The target was an HPr-rel-A system PqqD family peptide chaperone from Alphaproteobacteria.

Target sequence: MTQKIRRNDDVFTAPVDGTILLLNAETGSYHGLSPVASRIWELLADPTDETALVSQLLAEFAVTPEQCAREVTDFLAALRARGLIDET

Starting nanobody, numbered sequentially along the chain: QVQLVESGGGSVQAGGSLRLSCAASGSTSSISYVGWFRQAPGKEREGVAALSTRSGSAYYANSVKGRFTVSLDNAKNTVYLQMNSLKPEDTALYYCAALEPSSSDSLFVDFETYWGQGTQVTVSA

Computed backbone of the complex, before any changes:
């Protein structure tokens, strides 16, 4: 069963100077996102899955499917480790 | 090491204005962003505004956009939050936070975060 992923609703998202700043309300921690990572964060506003994310990014960026899949997987793992996403 | 002291809080009637100050001292040269946050009784802390110390660009939560303005006085190492058209729902303890980059990779920048003690804002109907 494919889990749906979306960004945690308790995270304050502040795009400043080409960086998205995230506050995790539960931890009180700030994180900055690179411009590429910021696009993935925007797409996580609605429930989605890894395959859908990869498909959307391939439509928007000139990147190989293999590179895109690796980067999406790595980024989701990093978000998960920081408590920034919910999975169902 | 960065120390932050907020001031300027107080009581005001709805429609009024207040200006909060966040004075920074210590090793402030590597601070990249300053944020304003608030926490009302019985509620979770929420972000209000964020400011880049390099460009002066700012972002505001939708609930305060058009009413609040953040600014920086580099000479005094002080960030201000100008709060206009205040509403009872703006009543909260207001905090500033200073963000110093601590690590980064191609996807993330993590920050060491310094917090002030907070200043109370109370808005009467």
């Amino acid at each position: 069963m494919t889990q749906k992923i979306r960004r945690n609703d308790d995270v304050f998202t502040a795009p400043v100077d080409g960086t998205i700043l995230l506050l995790n309300a539960e931890t009180g921690s700030y994180h900055g996102l690179s411009p590429v990572a910021s696009r993935i964060w925007e797409l996580l506003a609605d429930p989605t899955d890894e395959t859908a994310l990869v498909s959307q990014l391939l439509a928007e960026f000139a990147v190989t499917p293999e590179q895109c899949a690796r980067e999406v997987t790595d980024f989701l793992a990093a978000l998960r480790a920081r408590g920034l996403i919910d999975e169902t | 090491q960065v120390q932050l002291v907020e001031s300027g809080g107080g009581s005001v009637q709805a429609g009024g204005s207040l200006r909060l100050s966040c004075a920074a001292s210590g090793s402030t040269s590597s601070i990249s962003y300053v944020g304003w946050f608030r926490q009302a009784p019985g509620k979770e802390r929420e972000g209000v505004a964020a400011l880049s110390t390099r460009s002066g660009s700012a972002y505001y939560a939708n609930s305060v956009k058009g009413r609040f303005t953040v600014s920086l006085d580099n000479a005094k190492n002080t960030v201000y939050l100008q709060m206009n058209s205040l509403k009872p729902e703006d009543t909260a303890l207001y905090y500033c936070a200073a963000l110093e980059p601590s690590s980064s990779d191609s996807l993330f920048v993590d920050f060491e975060t310094y917090w002030g003690q907070g200043t109370q804002v109370t808005v009467s109907a």

All structures and binding outcomes here were computed predictions, not measurements.

Mutant 1 made S55I/L99F/L107F in the starting nanobody, the initial template. S55 had hydrogen-bonded to target D17, L99 had touched target Y30, and L107 had lain against target A37 and F75, its backbone bonded to that of S34. The prediction read as a loss in affinity. No reliable pose emerged to explain it, though isoleucine could not have kept serine's side-chain hydrogen bond.

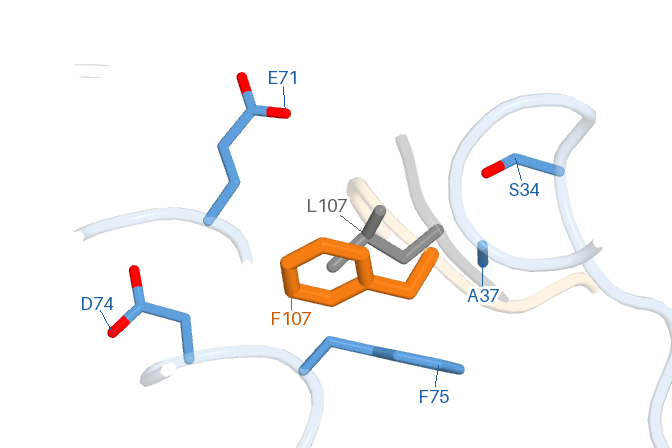
L107F near target S34, A37 and F75, with the old side chain gray, the new one orange and target residues blue. Throughout, dashed lines are the polar contacts of just the one model drawn; the text goes by what most predictions agree on, which may be fewer bonds.

Mutant 2 carried S57R/L99I/D110W. S57 had touched target D17 and L99 target Y30, while D110 had made a hydrogen bond to target H31 and a salt bridge to R82. This sequence was predicted to bind more loosely. Its placement was uncertain, but removing the charge partner of target R82 was a plausible cost.

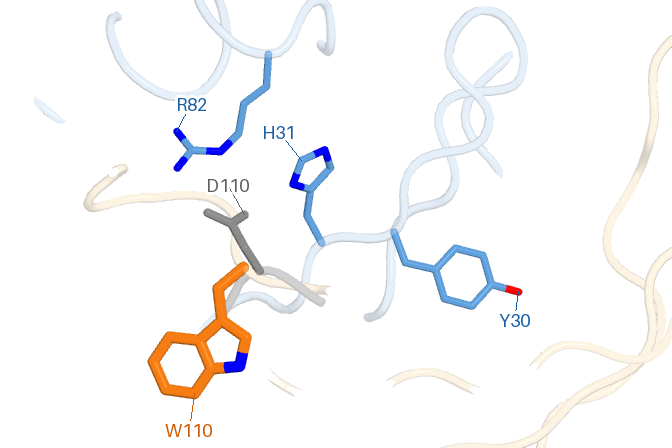
D110W, laid onto the template's pose, with target Y30, H31 and R82.

Mutant 3, Y33M/F108W/F111A, changed three aromatics. Y33 had contacted target V16, T19 and L21; F108 had nestled among target H31, L33, F75, A78, L79 and R82; and F111 had covered target L21, Y30 and H31. Its modelled binding underperformed the template's. With no dependable pose, the loss could not be traced to any one mutation.

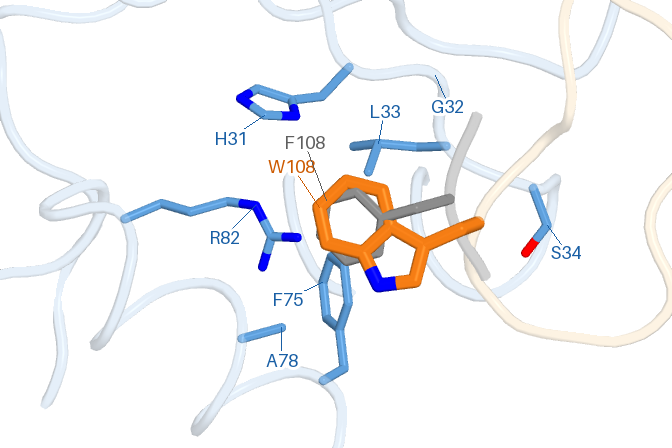
F108W among target H31, L33, F75, A78 and R82.

Mutant 4 introduced Y59H/V109T/T113A. Y59 in CDR2 had rested on target F12, A14 and P15. In CDR3, V109 had paired backbones with target G32, and T113 had grazed target Y30. The predicted grip tightened greatly, and this mutant became the template. H59 kept the packing and added a hydrogen bond to the backbone of target T13, T109 kept the backbone pairing, and both A113 and framework W115 settled against target Y30. The added bond and a closer fit around Y30 may both have helped, but the mutations were not tested separately.

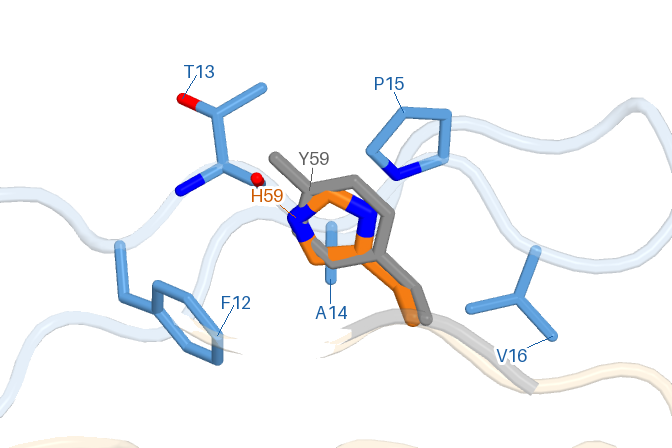
Y59H beside target F12, T13, A14 and P15.

Mutant 5 was Y33F/L99Q, where Y33 had touched target V16 and L21, and L99 target Y30. Against the new template, computed affinity was much lower. Both replacements kept those partners, but S57 left target D17, and A113 and W115 left target Y30. A polar glutamine may have suited the surroundings of that ring poorly, though the missing tyrosine hydroxyl could also have mattered.

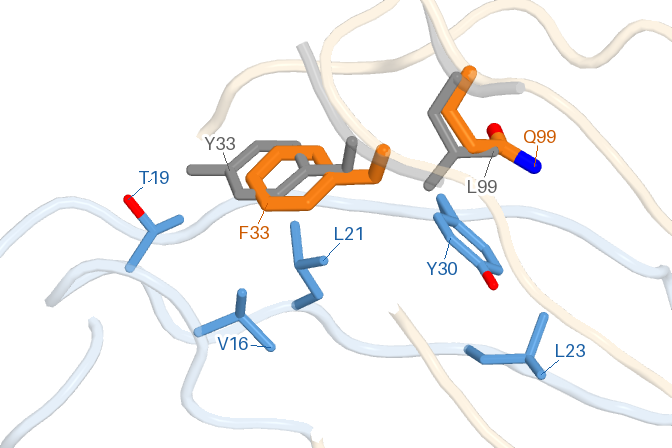
Y33F and L99Q with target V16, L21 and Y30.

Mutant 6 combined Y33L/S57I/F111V. Y33 had met target V16 and L21, S57 target D17, and F111 target L21, Y30 and H31, with a backbone bond to Y30. The model pointed to a large loss in affinity. The binder shifted: V111 lacked the backbone bond, I57 found no stable partner, S55 lost target D17, and H59 came off target A14 and P15. The smaller side chains at 33 and 111 perhaps no longer braced the original orientation.

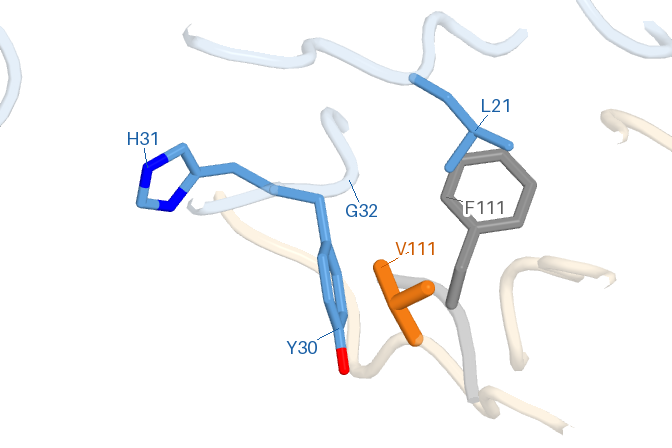
F111V near target L21, Y30 and H31, with the old binder laid onto the new pose.

Mutant 7 carried L107I/A113Q, at positions that had leaned on target F75 and Y30, respectively. The sequence was predicted to bind far more loosely. I107 kept leucine's contacts, and Q113 reached target S29 and the backbone of G28, but binder F111 lost its backbone bond to target Y30 and S57 left target D17. The longer glutamine may have gained its contacts at the expense of CDR3 alignment.

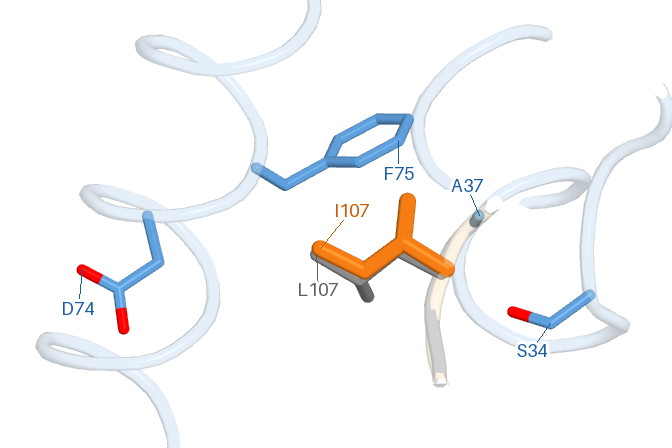
L107I beside target S34, A37 and F75.

Mutant 8, L107S/F111S, replaced side chains that had covered target F75 and target L21, Y30 and H31. Its predicted binding fell short of the template's. S107 still reached target S34 and F75, but S111 only brushed Y30, and binder S106 lost its bond to target S34. Lost hydrophobic coverage was the likely cost.

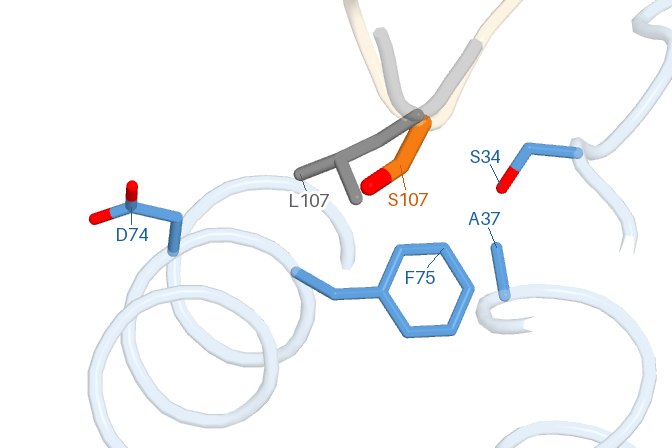
L107S with target S34, A37 and F75.

Mutant 9 altered the binder by Y33I/A113Y. Y33 had sat on target V16 and L21, and A113 on target Y30. The modelled grip loosened sharply. No trustworthy pose was found, so crowding by the tyrosine at 113 and poorer packing at 33 remained guesses.

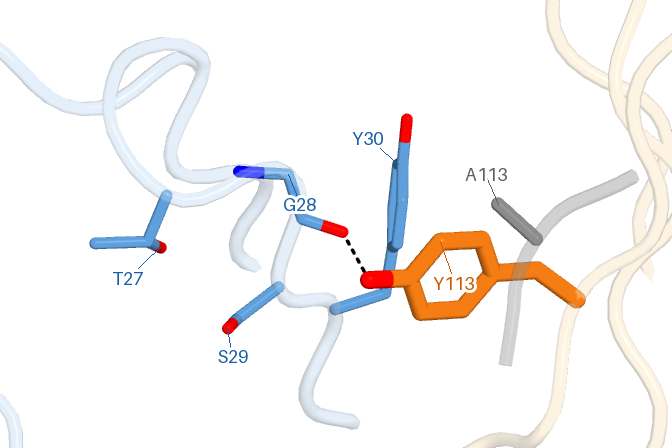
A113Y near target T27, G28, S29 and Y30.

Mutant 10 was S52F/F111W. S52 had hydrogen-bonded to target D17, and F111 had fitted against target L21, Y30 and H31. Predicted affinity came out far below the template's. The complex could not be placed with confidence. Phenylalanine had no hydroxyl to offer the aspartate, and tryptophan may have been too large at 111.

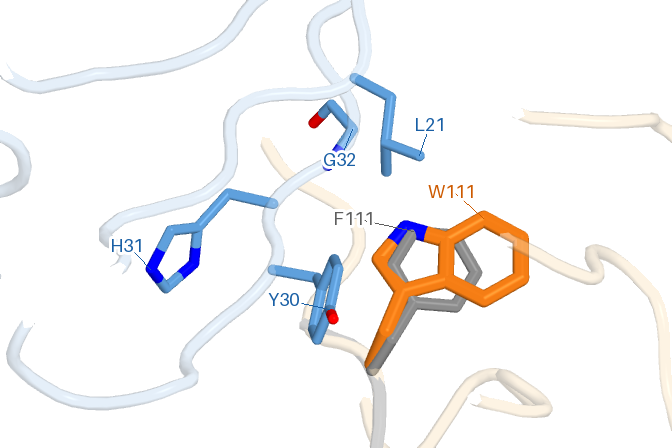
F111W beside target L21, Y30 and H31.

Mutant 11 made Y33K/L107F/A113V, whose original side chains had touched target V16 and L21, F75, and Y30, respectively. The prediction indicated a loss in affinity. Yet K33 formed a salt bridge with target D17, F107 spread onto target A37, E71 and D74, and V113 stayed on target Y30. Binder S57 did lose target D17, but the contacts offered no clear explanation.

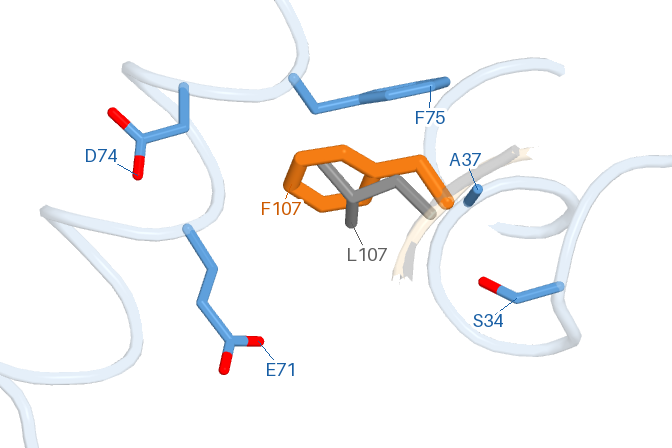
L107F among target A37, E71, D74 and F75.

Mutant 12 placed A50T/S57F/A58T in CDR2. A50 had skimmed target A14, V16, L21 and L23, A58 had skimmed target V16, and S57 had touched target D17. This sequence was expected to bind much more weakly. T50 and F57 both pressed on target V16, F57 also met D17, and T58 made no lasting contact. Extra bulk may have crowded this edge, or the ring may have shielded the aspartate from water without bonding to it.

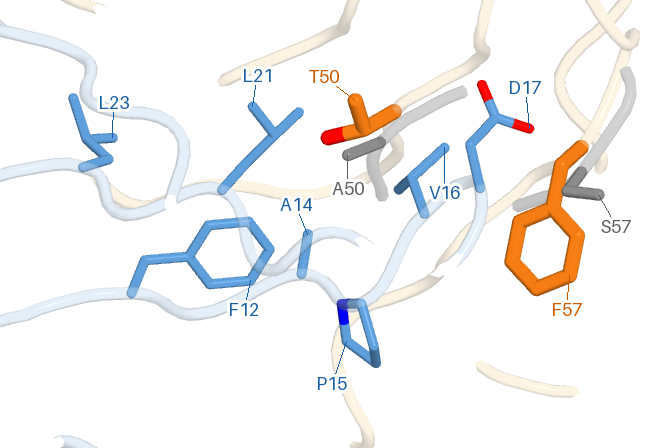
A50T and S57F with target A14, V16, D17 and L21.

Mutant 13 carried L51F/L99P. L51 had scarcely reached target V16, while L99 had rested on target Y30. The variant underperformed the template in predicted binding. F51 had no steady partner. P99 remained on target Y30, joined by binder A97, but F111 lost target L21 and H31. Proline's constrained backbone may have reshaped CDR3 and displaced that phenylalanine.

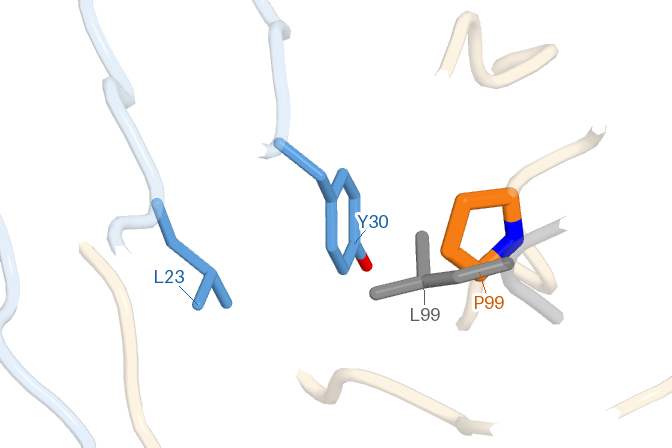
L99P beside target L23 and Y30.

Mutant 14 introduced Y33L/F111Y, where Y33 had contacted target V16 and L21, and F111 target L21, Y30 and H31. The computed grip weakened greatly. Both new residues kept the same partners, so the contacts did not account for the result. Burying a hydroxyl at 111 or giving up the ring at 33 were possible costs.

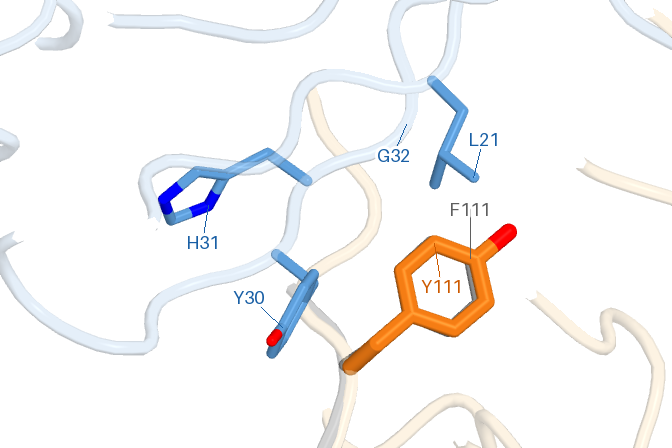
F111Y with target L21, Y30 and H31.

Mutant 15 was L107M/F108V. L107 had touched target F75 and paired backbones with S34, and F108 had contacted target H31, L33, F75, A78, L79 and R82. Predicted affinity was higher, and both mutations passed into the template. M107 kept leucine's contacts and added target A37, V108 touched only target F75 and R82, and S57 now hydrogen-bonded to target D17. Flexible methionine beside a smaller neighbor may have seated the loop more comfortably against the target's helices, despite the reduced contact at 108.

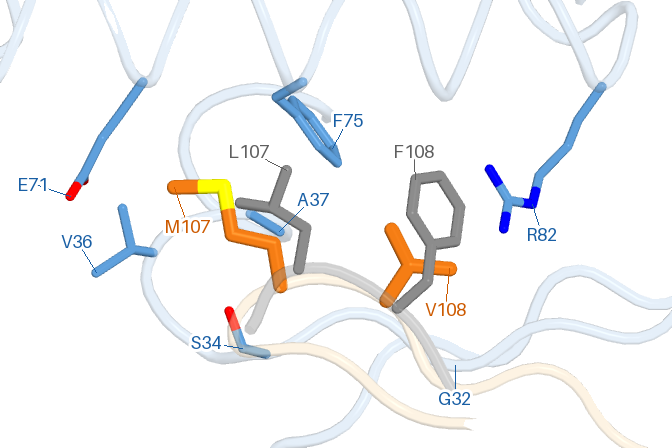
L107M and F108V near target S34, A37, F75 and R82.

Mutant 16 made S106G/V108I. S106 had formed a backbone hydrogen bond with target S34, and V108 had lain against target F75 and R82. The prediction read as a gain in affinity, making this the next template. G106 only grazed target S34, while I108 regained target L33 and A78. Isoleucine's extra carbon probably filled the hydrophobic patch better, although glycine's backbone freedom could also have contributed.

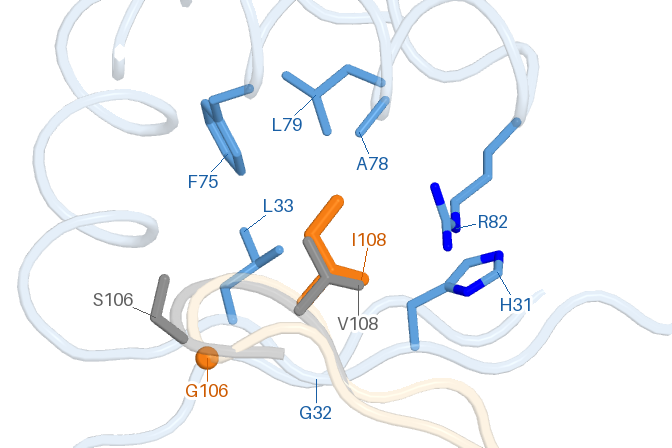
V108I and S106G with target L33, F75, A78 and R82.

Mutant 17 carried L99W/G106A. L99 had been touching target L23 and Y30, and G106 had hardly met target S34. The sequence was modelled as binding less tightly. Both replacements kept those contacts, and framework F37 gained target F12, but S57 lost its hydrogen bond to target D17. The bulky indole may have nudged the binder enough to disturb CDR2, or alanine may have restricted the loop.

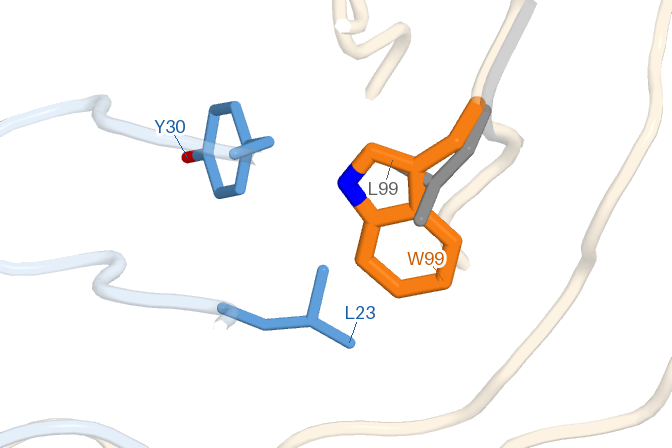
L99W beside target L23 and Y30.

Mutant 18 combined M107W/F111N. M107 had lain across target V36, A37 and F75, and F111 across target L21, Y30 and H31. Its predicted binding fell far behind the template's. W107 traded target V36 and A37 for E71, and N111 hydrogen-bonded to the backbone of target Y30 but lost L21 and H31. A new salt bridge from binder D105 to target R82 apparently could not repay the lost nonpolar packing.

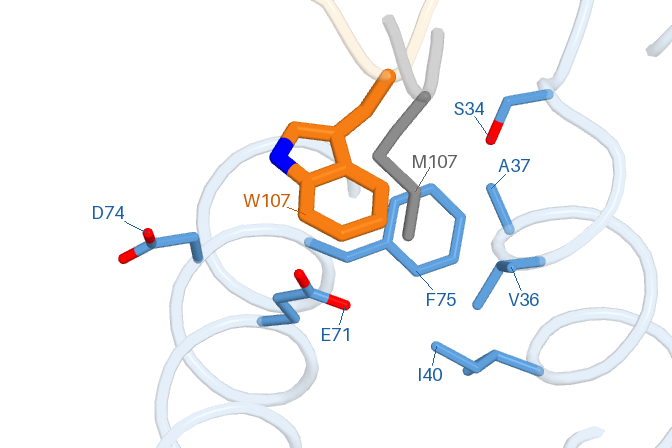
M107W among target V36, A37, E71 and F75.

The best design overall was mutant 16, which differed from the start by Y59H/S106G/L107M/F108I/V109T/T113A. It had a confidently modelled interface and was predicted to bind far better than the starting nanobody.

Final sequence: QVQLVESGGGSVQAGGSLRLSCAASGSTSSISYVGWFRQAPGKEREGVAALSTRSGSAHYANSVKGRFTVSLDNAKNTVYLQMNSLKPEDTALYYCAALEPSSSDGMITDFEAYWGQGTQVTVSA

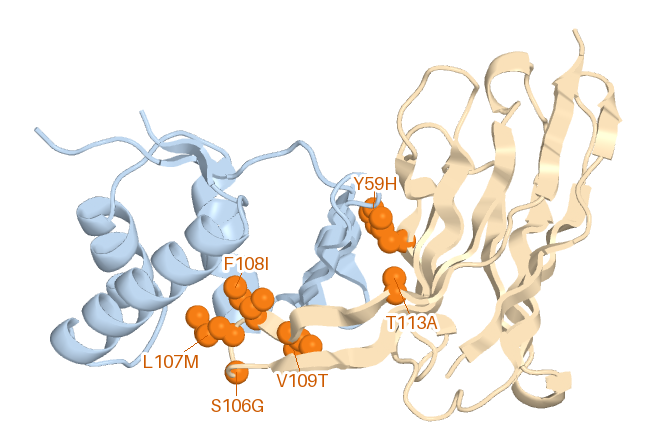
The final complex, with the target pale blue, the binder pale orange and side chains that differ from the start as orange spheres.

Taken together, the predictions favored a CDR3 that ran along the target's strand, with the backbones of binder 107, 109 and 111 bonded to target S34, G32 and Y30. On that frame they favored medium-sized nonpolar side chains facing the helices: methionine at 107 for target V36, A37 and F75, and isoleucine at 108 for target L33, F75 and A78, accompanied by glycine at 106. Binder D110 supplied the polar partner for target H31 and R82, and F111 covered target L21, Y30 and H31. Target Y30 was also flanked by binder L99, W115 and a small alanine at 113.

Outside CDR3, the predictions favored tyrosine at binder 33 over target V16 and L21, small hydrogen-bonding serines at 52, 55 and 57 around target D17, and histidine at 59 against the target stretch from F12 to P15.

They disfavored every mutant that replaced binder Y33, L99, D110 or F111, put larger residues in place of those serines, enlarged A113 or set an aromatic ring at 107. Since mutations always came in combination, these were trends rather than isolated effects. Added contacts, even salt bridges, did not reliably improve predicted binding, and the gains came from modest changes that left the CDR3 backbone pairing intact.